Mouse FKBP2, a peptidyl-prolyl cis-trans isomerase, presents an aromatic pocket bordered by exposed backbone groups and charged side chains. A binder has to cover the nonpolar surface while compensating the polar groups for the water it displaces.

Target sequence: AEGKRKLQIGVKKRVDHCPIKSRKGDVLHMHYTGKLEDGTEFDSSLPQNQPFVFSLGTGQVIKGWDQGLLGMCEGEKRKLVIPSELGYGERGAPPKIPGGATLVFEVELLKIERRSEL

Starting minibinder, 94 residues: SNSARAEGREGGEAFVAELYRDERDPRRYEFILYRVRPDGGIMPLAVDDLEAPDDDAGRAELRRQMLEAFARQDEAMRRFGPRFADELIELLRQ

Predicted starting complex, target first:
Amino acid sequence: AEGKRKLQIGVKKRVDHCPIKSRKGDVLHMHYTGKLEDGTEFDSSLPQNQPFVFSLGTGQVIKGWDQGLLGMCEGEKRKLVIPSELGYGERGAPPKIPGGATLVFEVELLKIERRSEL
Amino acid sequence: SNSARAEGREGGEAFVAELYRDERDPRRYEFILYRVRPDGGIMPLAVDDLEAPDDDAGRAELRRQMLEAFARQDEAMRRFGPRFADELIELLRQ
């Protein structure tokens, strides 16, 4: 029997000087395009030119994002291949995301917001 | 029924919560939160595995777990939490 598929992370654009890397609790500003394995797009932040803003590692987003976006530099671009267990599971998000779907995201980290620890 | 869906709208977006009971283990649930953009895009919101006994105390526990999932979301999604949680539980009782 096949084991679970794992999250795959590819770096599409490296950033050589990276003094701050994303960590749990950071608020990230991201552009992204999400597709099914066959290339069908189900969402993108690019048409509205409106970055998606969320808290990393806190359960605001699918598990594949919370895991795959850790340690990311501002300006970095990544490709995430997210198995359904770390995405929308056996149910999907109808009508665009069927159950069991592997999700492919291309993402760009625009900004890290980190609270002062006082 | 083994599934329920609640939906609300605000600012041209749809806010959706879905609760699915496992067919093989009635104490296990999958809870899915997502938002749908005006153009139909589906934003990558949370999926949680929940667990609660199949009785009245378990339904209260399930409600608490759903509300915790909503609490991790932004304010727009959080405002739907109490209504969605109550609606989903009632729909599953049918």

All structures and outcomes here are computed predictions of the interface, not measurements. Each mutant is compared with the parent sequence, the best design up to that point, and mutations always refer to the binder.

## Mutant 1: E18L+R35V+M43L

Met43 rests against target Phe52, Glu18 grazes target Gly92 and Pro94, and Arg35 has no steady contact. Predicted binding is greatly improved, and this becomes the parent sequence. Leu43 keeps its position's backbone hydrogen bond to target Tyr88 and reaches target Tyr32 as well as Phe52. Branched leucine may fit this aromatic wall better, although its contribution is not isolated.

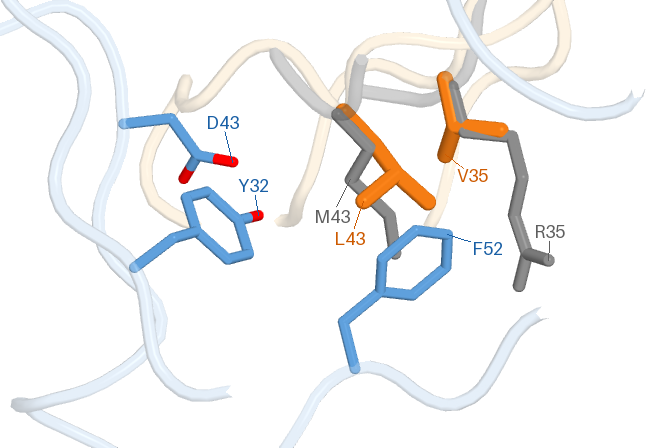
M43L and R35V near target Tyr32, Asp43 and Phe52, with old side chains gray, new ones orange and target residues blue. The close-ups each come from a single predicted structure, whose polar contacts are dashed; a bond that most other predictions lack is treated as absent in the text.

## Mutant 2: V36I+D55S+F80Y

None of the replaced residues steadily contacts the target. The mutant comes out ahead in the prediction and is carried forward. Ile36 now brushes target Pro94 and Pro95, perhaps adding nonpolar coverage, but such light contact leaves the gain largely unexplained.

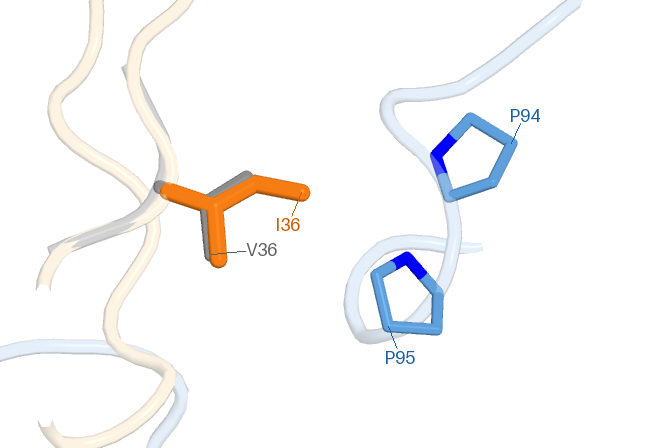
V36I beside target Pro94 and Pro95.

## Mutant 3: Y20F+Y34T+A46P

Tyr20 lies against target Arg91, Tyr34 covers target Ala93 and Pro94, and Ala46 shares a backbone hydrogen bond with target Gln60. Predicted binding is sharply reduced, with no reliable binding pose. Proline lacks a backbone NH and threonine lacks tyrosine's reach, so either could be responsible.

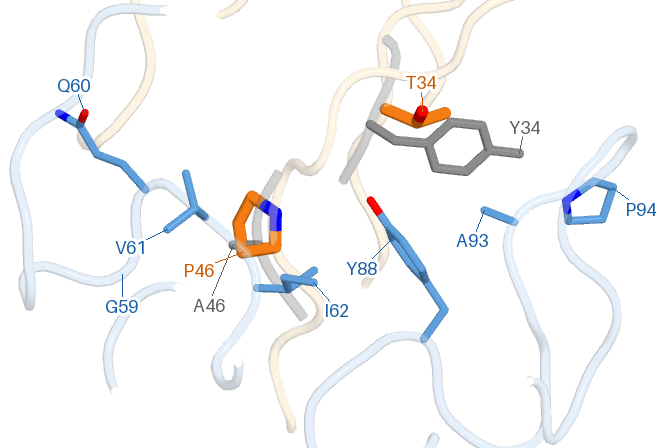
A46P and Y34T with target Gln60, Tyr88, Ala93 and Pro94.

## Mutant 4: G8A+I36V

Gly8 has no steady target contact, while Ile36 skims target Pro94 and Pro95. The pair is computed to be probably unfavorable and is not kept. Val36 loses the proline contacts, which is consistent with a benefit from isoleucine but does not establish one.

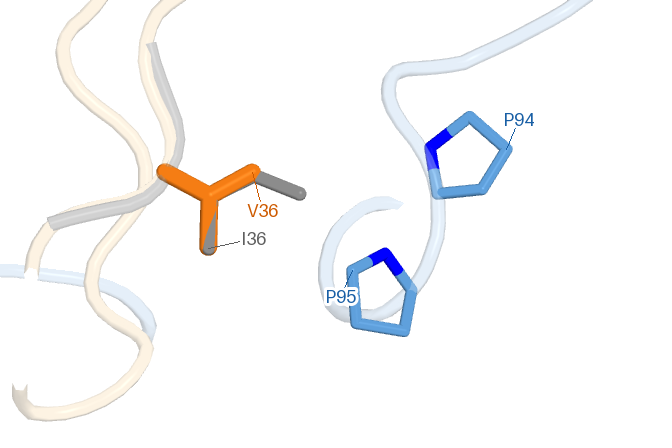
I36V beside target Pro94 and Pro95.

## Mutant 5: Y20E+G41N

Tyr20 contacts target Arg91, and Gly41 lightly touches target Phe42, Asp43 and Lys96. The mutant falls far behind in the prediction and cannot be placed confidently. Glutamate could pair with arginine, but losing the ring or crowding the glycine site may outweigh that attraction.

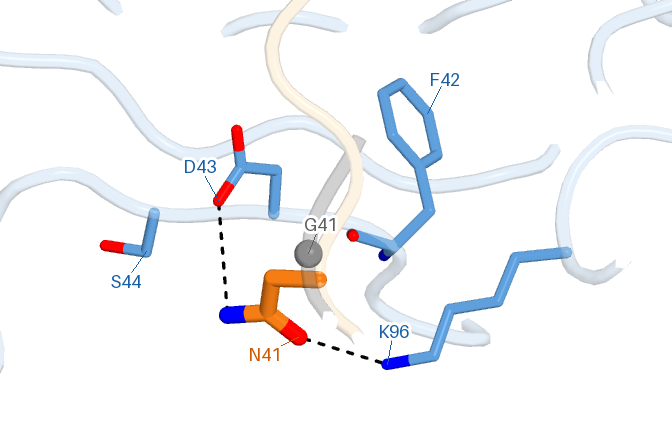
G41N near target Phe42, Asp43, Ser44 and Lys96.

## Mutant 6: I32M+L43W

Ile32 sits against target Tyr88 and Arg91, and Leu43 against target Phe52. The combination is computed to be strongly unfavorable, leaving the pose uncertain. Tryptophan may be too bulky for the pocket's edge, though Met32 could also contribute.

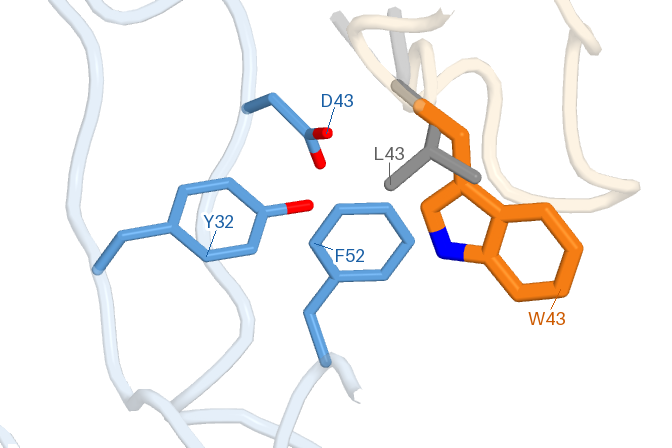
L43W with target Tyr32, Asp43 and Phe52.

## Mutant 7: Y20Q+I32N+Q73T

Tyr20 and Ile32 both meet target Arg91, Ile32 also meets target Tyr88, and Gln73 hydrogen-bonds to the backbone of target Gln60. Predicted binding is greatly reduced. Gln20 hydrogen-bonds to target Arg91 and Asn32 to the target backbone at Tyr88 and Gly92, while Thr73 makes only glancing contact. The new bonds probably fail to repay the lost nonpolar surface and the bond at position 73.

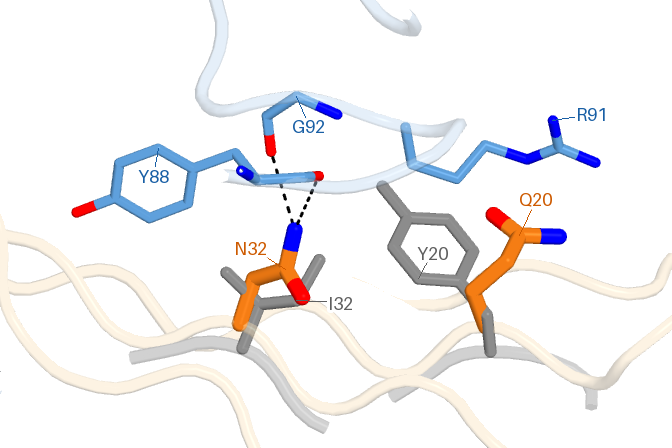
I32N and Y20Q with target Tyr88, Arg91 and Gly92.

## Mutant 8: R37K+I42M+L45V

Arg37 forms a salt bridge with target Asp43, Ile42 leans on target Lys96 and Ile97, and the Leu45 backbone bonds to target Tyr88. The mutant comes out far behind in the prediction. These interactions all survive, but elsewhere binder Ile32 leaves target Arg91 and binder Gln73 loses its bond to target Gln60. The contacts do not clearly explain so large a drop.

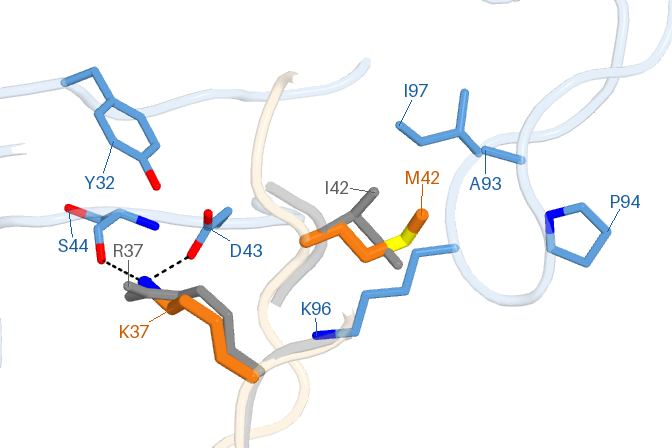
I42M and R37K near target Asp43, Ser44, Ala93, Lys96 and Ile97.

## Mutant 9: G41Y+Q73Y

Gly41 grazes target Phe42, Asp43 and Lys96, and Gln73 bonds to target Gln60. Predicted binding is much reduced, and no dependable pose emerges. A ring at position 41 may obstruct the adjacent backbone pairing, and tyrosine may not reproduce glutamine's hydrogen bond.

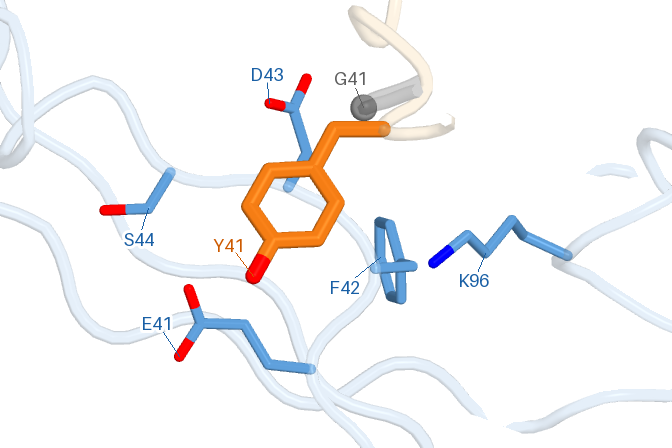
G41Y near target Phe42, Asp43 and Lys96.

## Mutant 10: I32V+L33M+D39N

Ile32 contacts target Tyr88 and Arg91, Leu33 just reaches that tyrosine, and Asp39 lies near the like-charged target Asp43. Predicted binding is essentially unchanged, so the parent sequence stays. Val32 retains only the tyrosine contact, Met33 remains marginal, and Asn39 removes the repulsion. Small gains and losses may cancel.

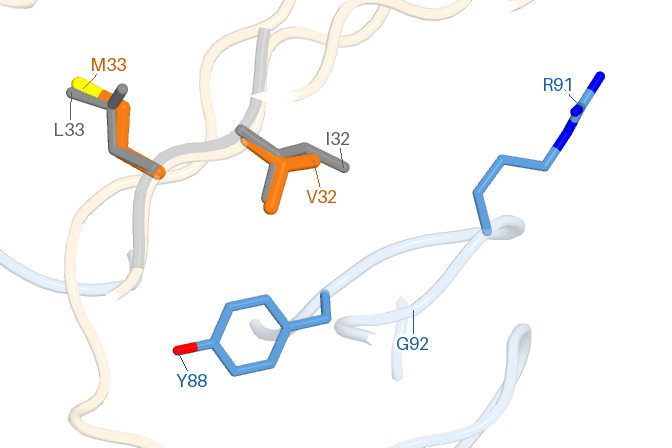
I32V and L33M with target Tyr88, Arg91 and Gly92.

## Mutant 11: L18E+Y20F

Leu18 brushes target Gly92 and Pro94, and Tyr20 rests on target Arg91. The pair is computed to be highly unfavorable. Phe20 keeps the arginine contact, but binder Tyr34 no longer packs against target Pro94, and binder Ala46 loses its bond to target Gln60. The restored charge or missing hydroxyl may shift the binder's seating.

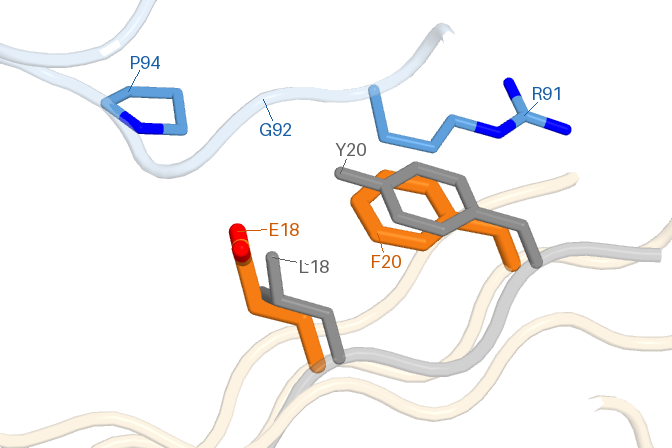
Y20F and L18E near target Arg91, Gly92 and Pro94.

## Mutant 12: L43E+P82D

Leu43 touches target Phe52, whereas Pro82 has no steady target partner. Predicted binding is severely reduced, without a credible pose. Burying a carboxylate among aromatic rings is a plausible cost, although an effect of Asp82 on its helix cannot be excluded.

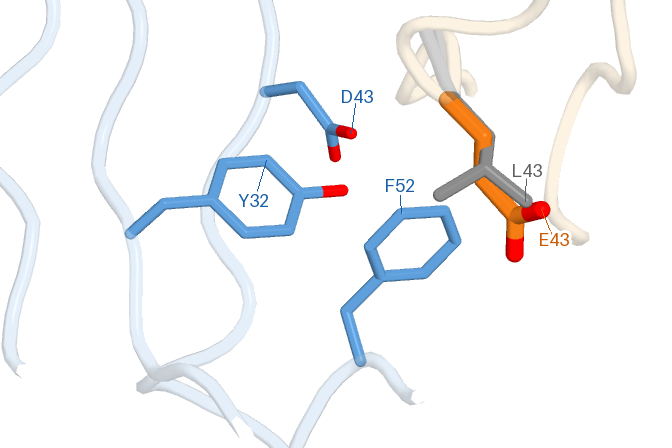
L43E with target Tyr32, Asp43 and Phe52.

## Mutant 13: Y20F+P44Y

Tyr20 meets target Arg91, while Pro44 nestles among target Tyr32, Ile62, Trp65 and Phe105. The mutant ends up far behind in the prediction, and its placement is unreliable. A pocket that accommodates proline probably cannot take tyrosine in the same geometry, though Y20F may share the blame.

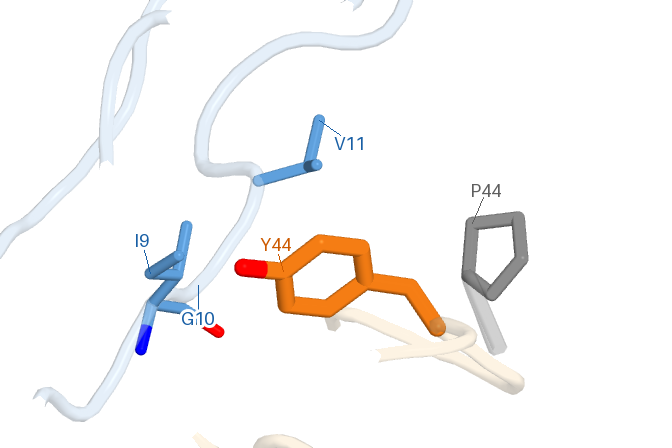
P44Y near target Ile9, Gly10 and Val11, with the parent binder laid onto the new pose.

## Mutant 14: Y34H+I36R+E90A

Tyr34 covers target Ala93 and Pro94 and bonds to the latter's backbone. Ile36 skims target Pro94 and Pro95, and binder Glu90 has no steady contact. The set is computed to be very unfavorable, giving no trustworthy pose. More polar side chains may suit this nonpolar stretch of loop poorly.

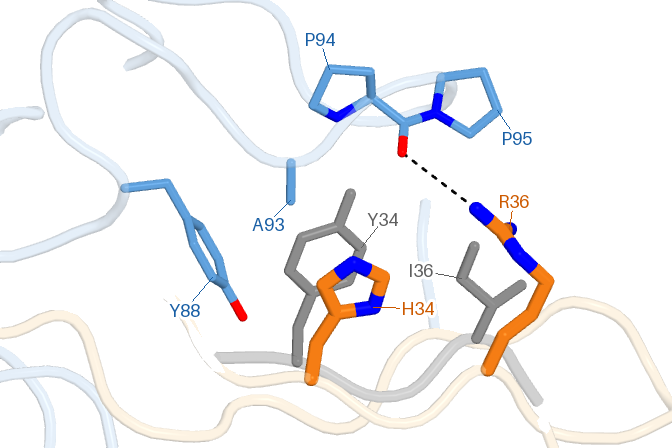
Y34H and I36R with target Tyr88, Ala93, Pro94 and Pro95.

## Mutant 15: G40Q+R72L

The Gly40 backbone bonds to target Lys96, and Arg72 lies on target Gly59. Predicted binding is greatly reduced. Both contacts persist, but binder Ile42 loses packing with target Ile97, as does binder Gln73 with target Gln60. Replacing glycine may strain the backbone, though the cause remains unclear.

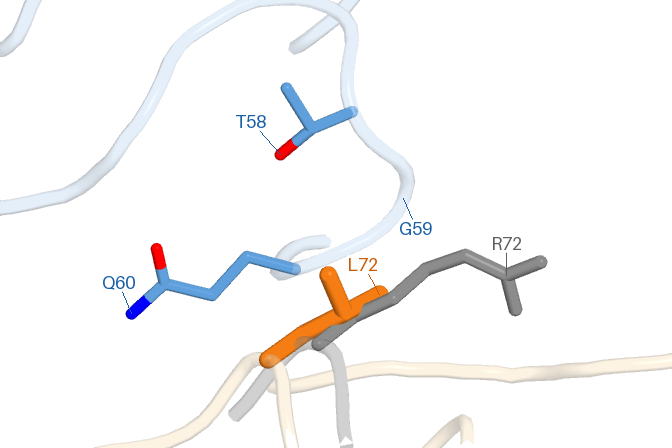
R72L beside target Thr58, Gly59 and Gln60.

## Mutant 16: L33M+I89L

Leu33 only grazes target Tyr88, and helical Ile89 has no steady target contact. The mutant comes out slightly ahead in the prediction and becomes the parent sequence. The Met33 backbone bonds to target Tyr88, against which binder Tyr34 and Pro44 now pack. Binder Leu45 gains a backbone bond to target Ile62, while the salt bridge from binder Asp49 to target Lys63 disappears. Subtle repositioning seems likely, since Met33 makes no such bond in mutant 10.

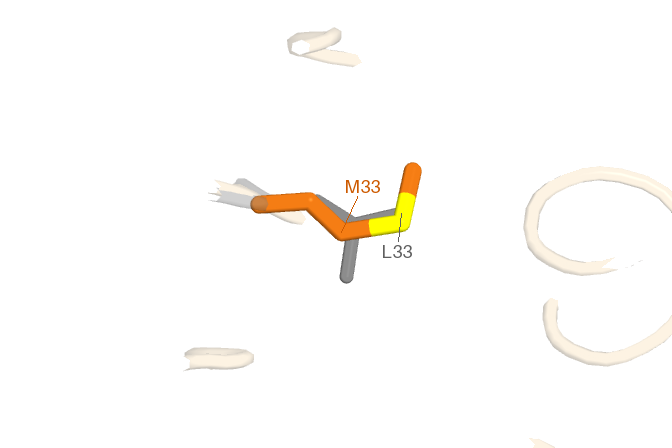
L33M, with no target residue close enough to be drawn.

## Mutant 17: E10V+F15V

Glu10 and Phe15 occupy binder strands without steady target contacts. Predicted binding is reduced. Neither valine engages the target, yet binder Met33, Leu45 and Val47 lose backbone bonds to it, suggesting an indirect effect through the fold.

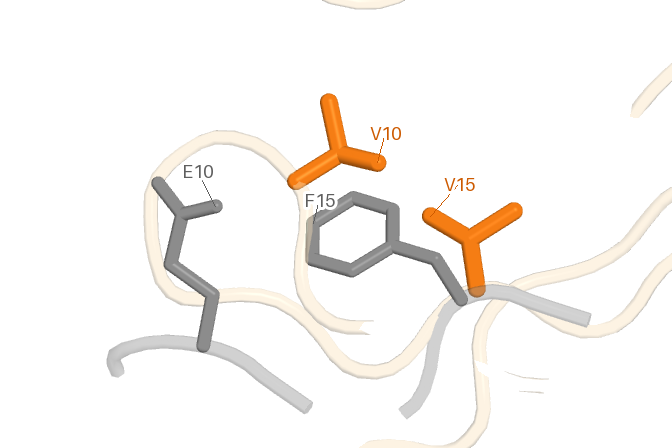
E10V and F15V, with the parent binder laid onto the new pose and no target residue near enough to draw.

## Mutant 18: Y34V+R37N+R72Y

Tyr34 contacts target Tyr88, Ala93 and Pro94, Arg37 pairs with target Asp43, and the Arg72 backbone bonds to target Gln60. Together the mutations are computed to be strongly unfavorable, and the pose is unresolved. Losing the ring at 34 and the charge at 37 could remove two anchors at once.

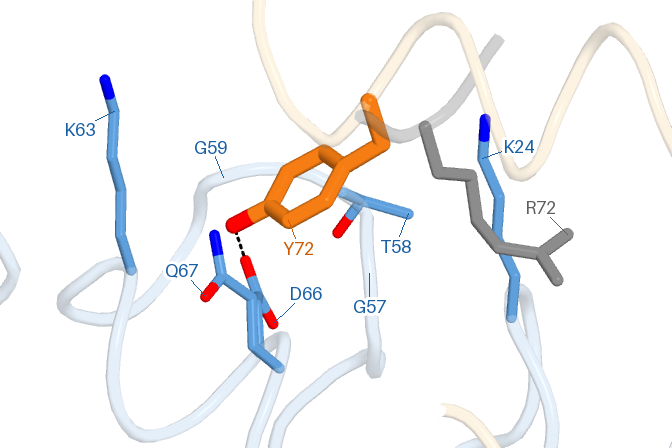
R72Y near target Thr58, Gly59 and Lys63, with the parent binder laid onto the new pose.

## Final design and site preferences

The best design is mutant 16, which carries E18L+L33M+R35V+V36I+M43L+D55S+F80Y+I89L and comes out far ahead of the start in the prediction.

Final sequence: SNSARAEGREGGEAFVALLYRDERDPRRYEFIMYVIRPDGGILPLAVDDLEAPDSDAGRAELRRQMLEAFARQDEAMRRYGPRFADELLELLRQ

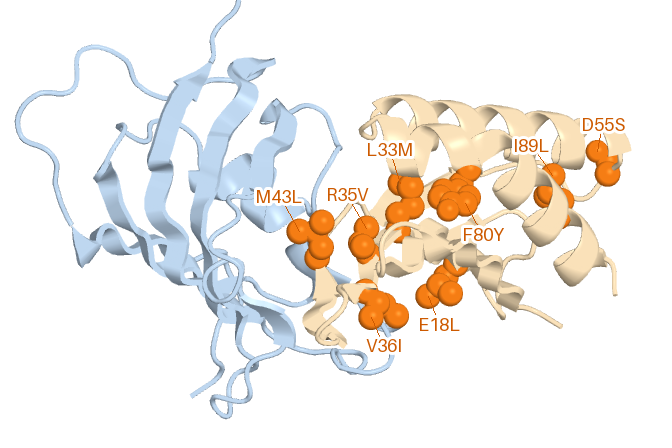
The final complex, with the target pale blue, the binder pale orange and side chains that differ from the start as orange spheres.

The predictions favor a compact Pro44 in the aromatic pocket, preceded by medium-sized nonpolar Ile42 and Leu43. The binder backbone from 42 to 47 secures this segment through hydrogen bonds to target Phe42, Gln60, Ile62, Lys63 and Tyr88. At the rim, they favor binder Tyr20, Ile32 and Tyr34 covering the target from Tyr88 to Pro94, a positive Arg37 facing target Asp43, and Gln73 bonding to the target backbone at Gly59 and Gln60.

Because every mutant combines mutations, individual preferences remain inferences. The predictions argue against bulky rings at binder positions 43 and 44, charge at 43, replacing Gly40 or Gly41, and trading the rim's packing for smaller polar side chains. Even conservative or remote mutations can reduce predicted binding, so the scaffold that positions these contacts also needs preserving.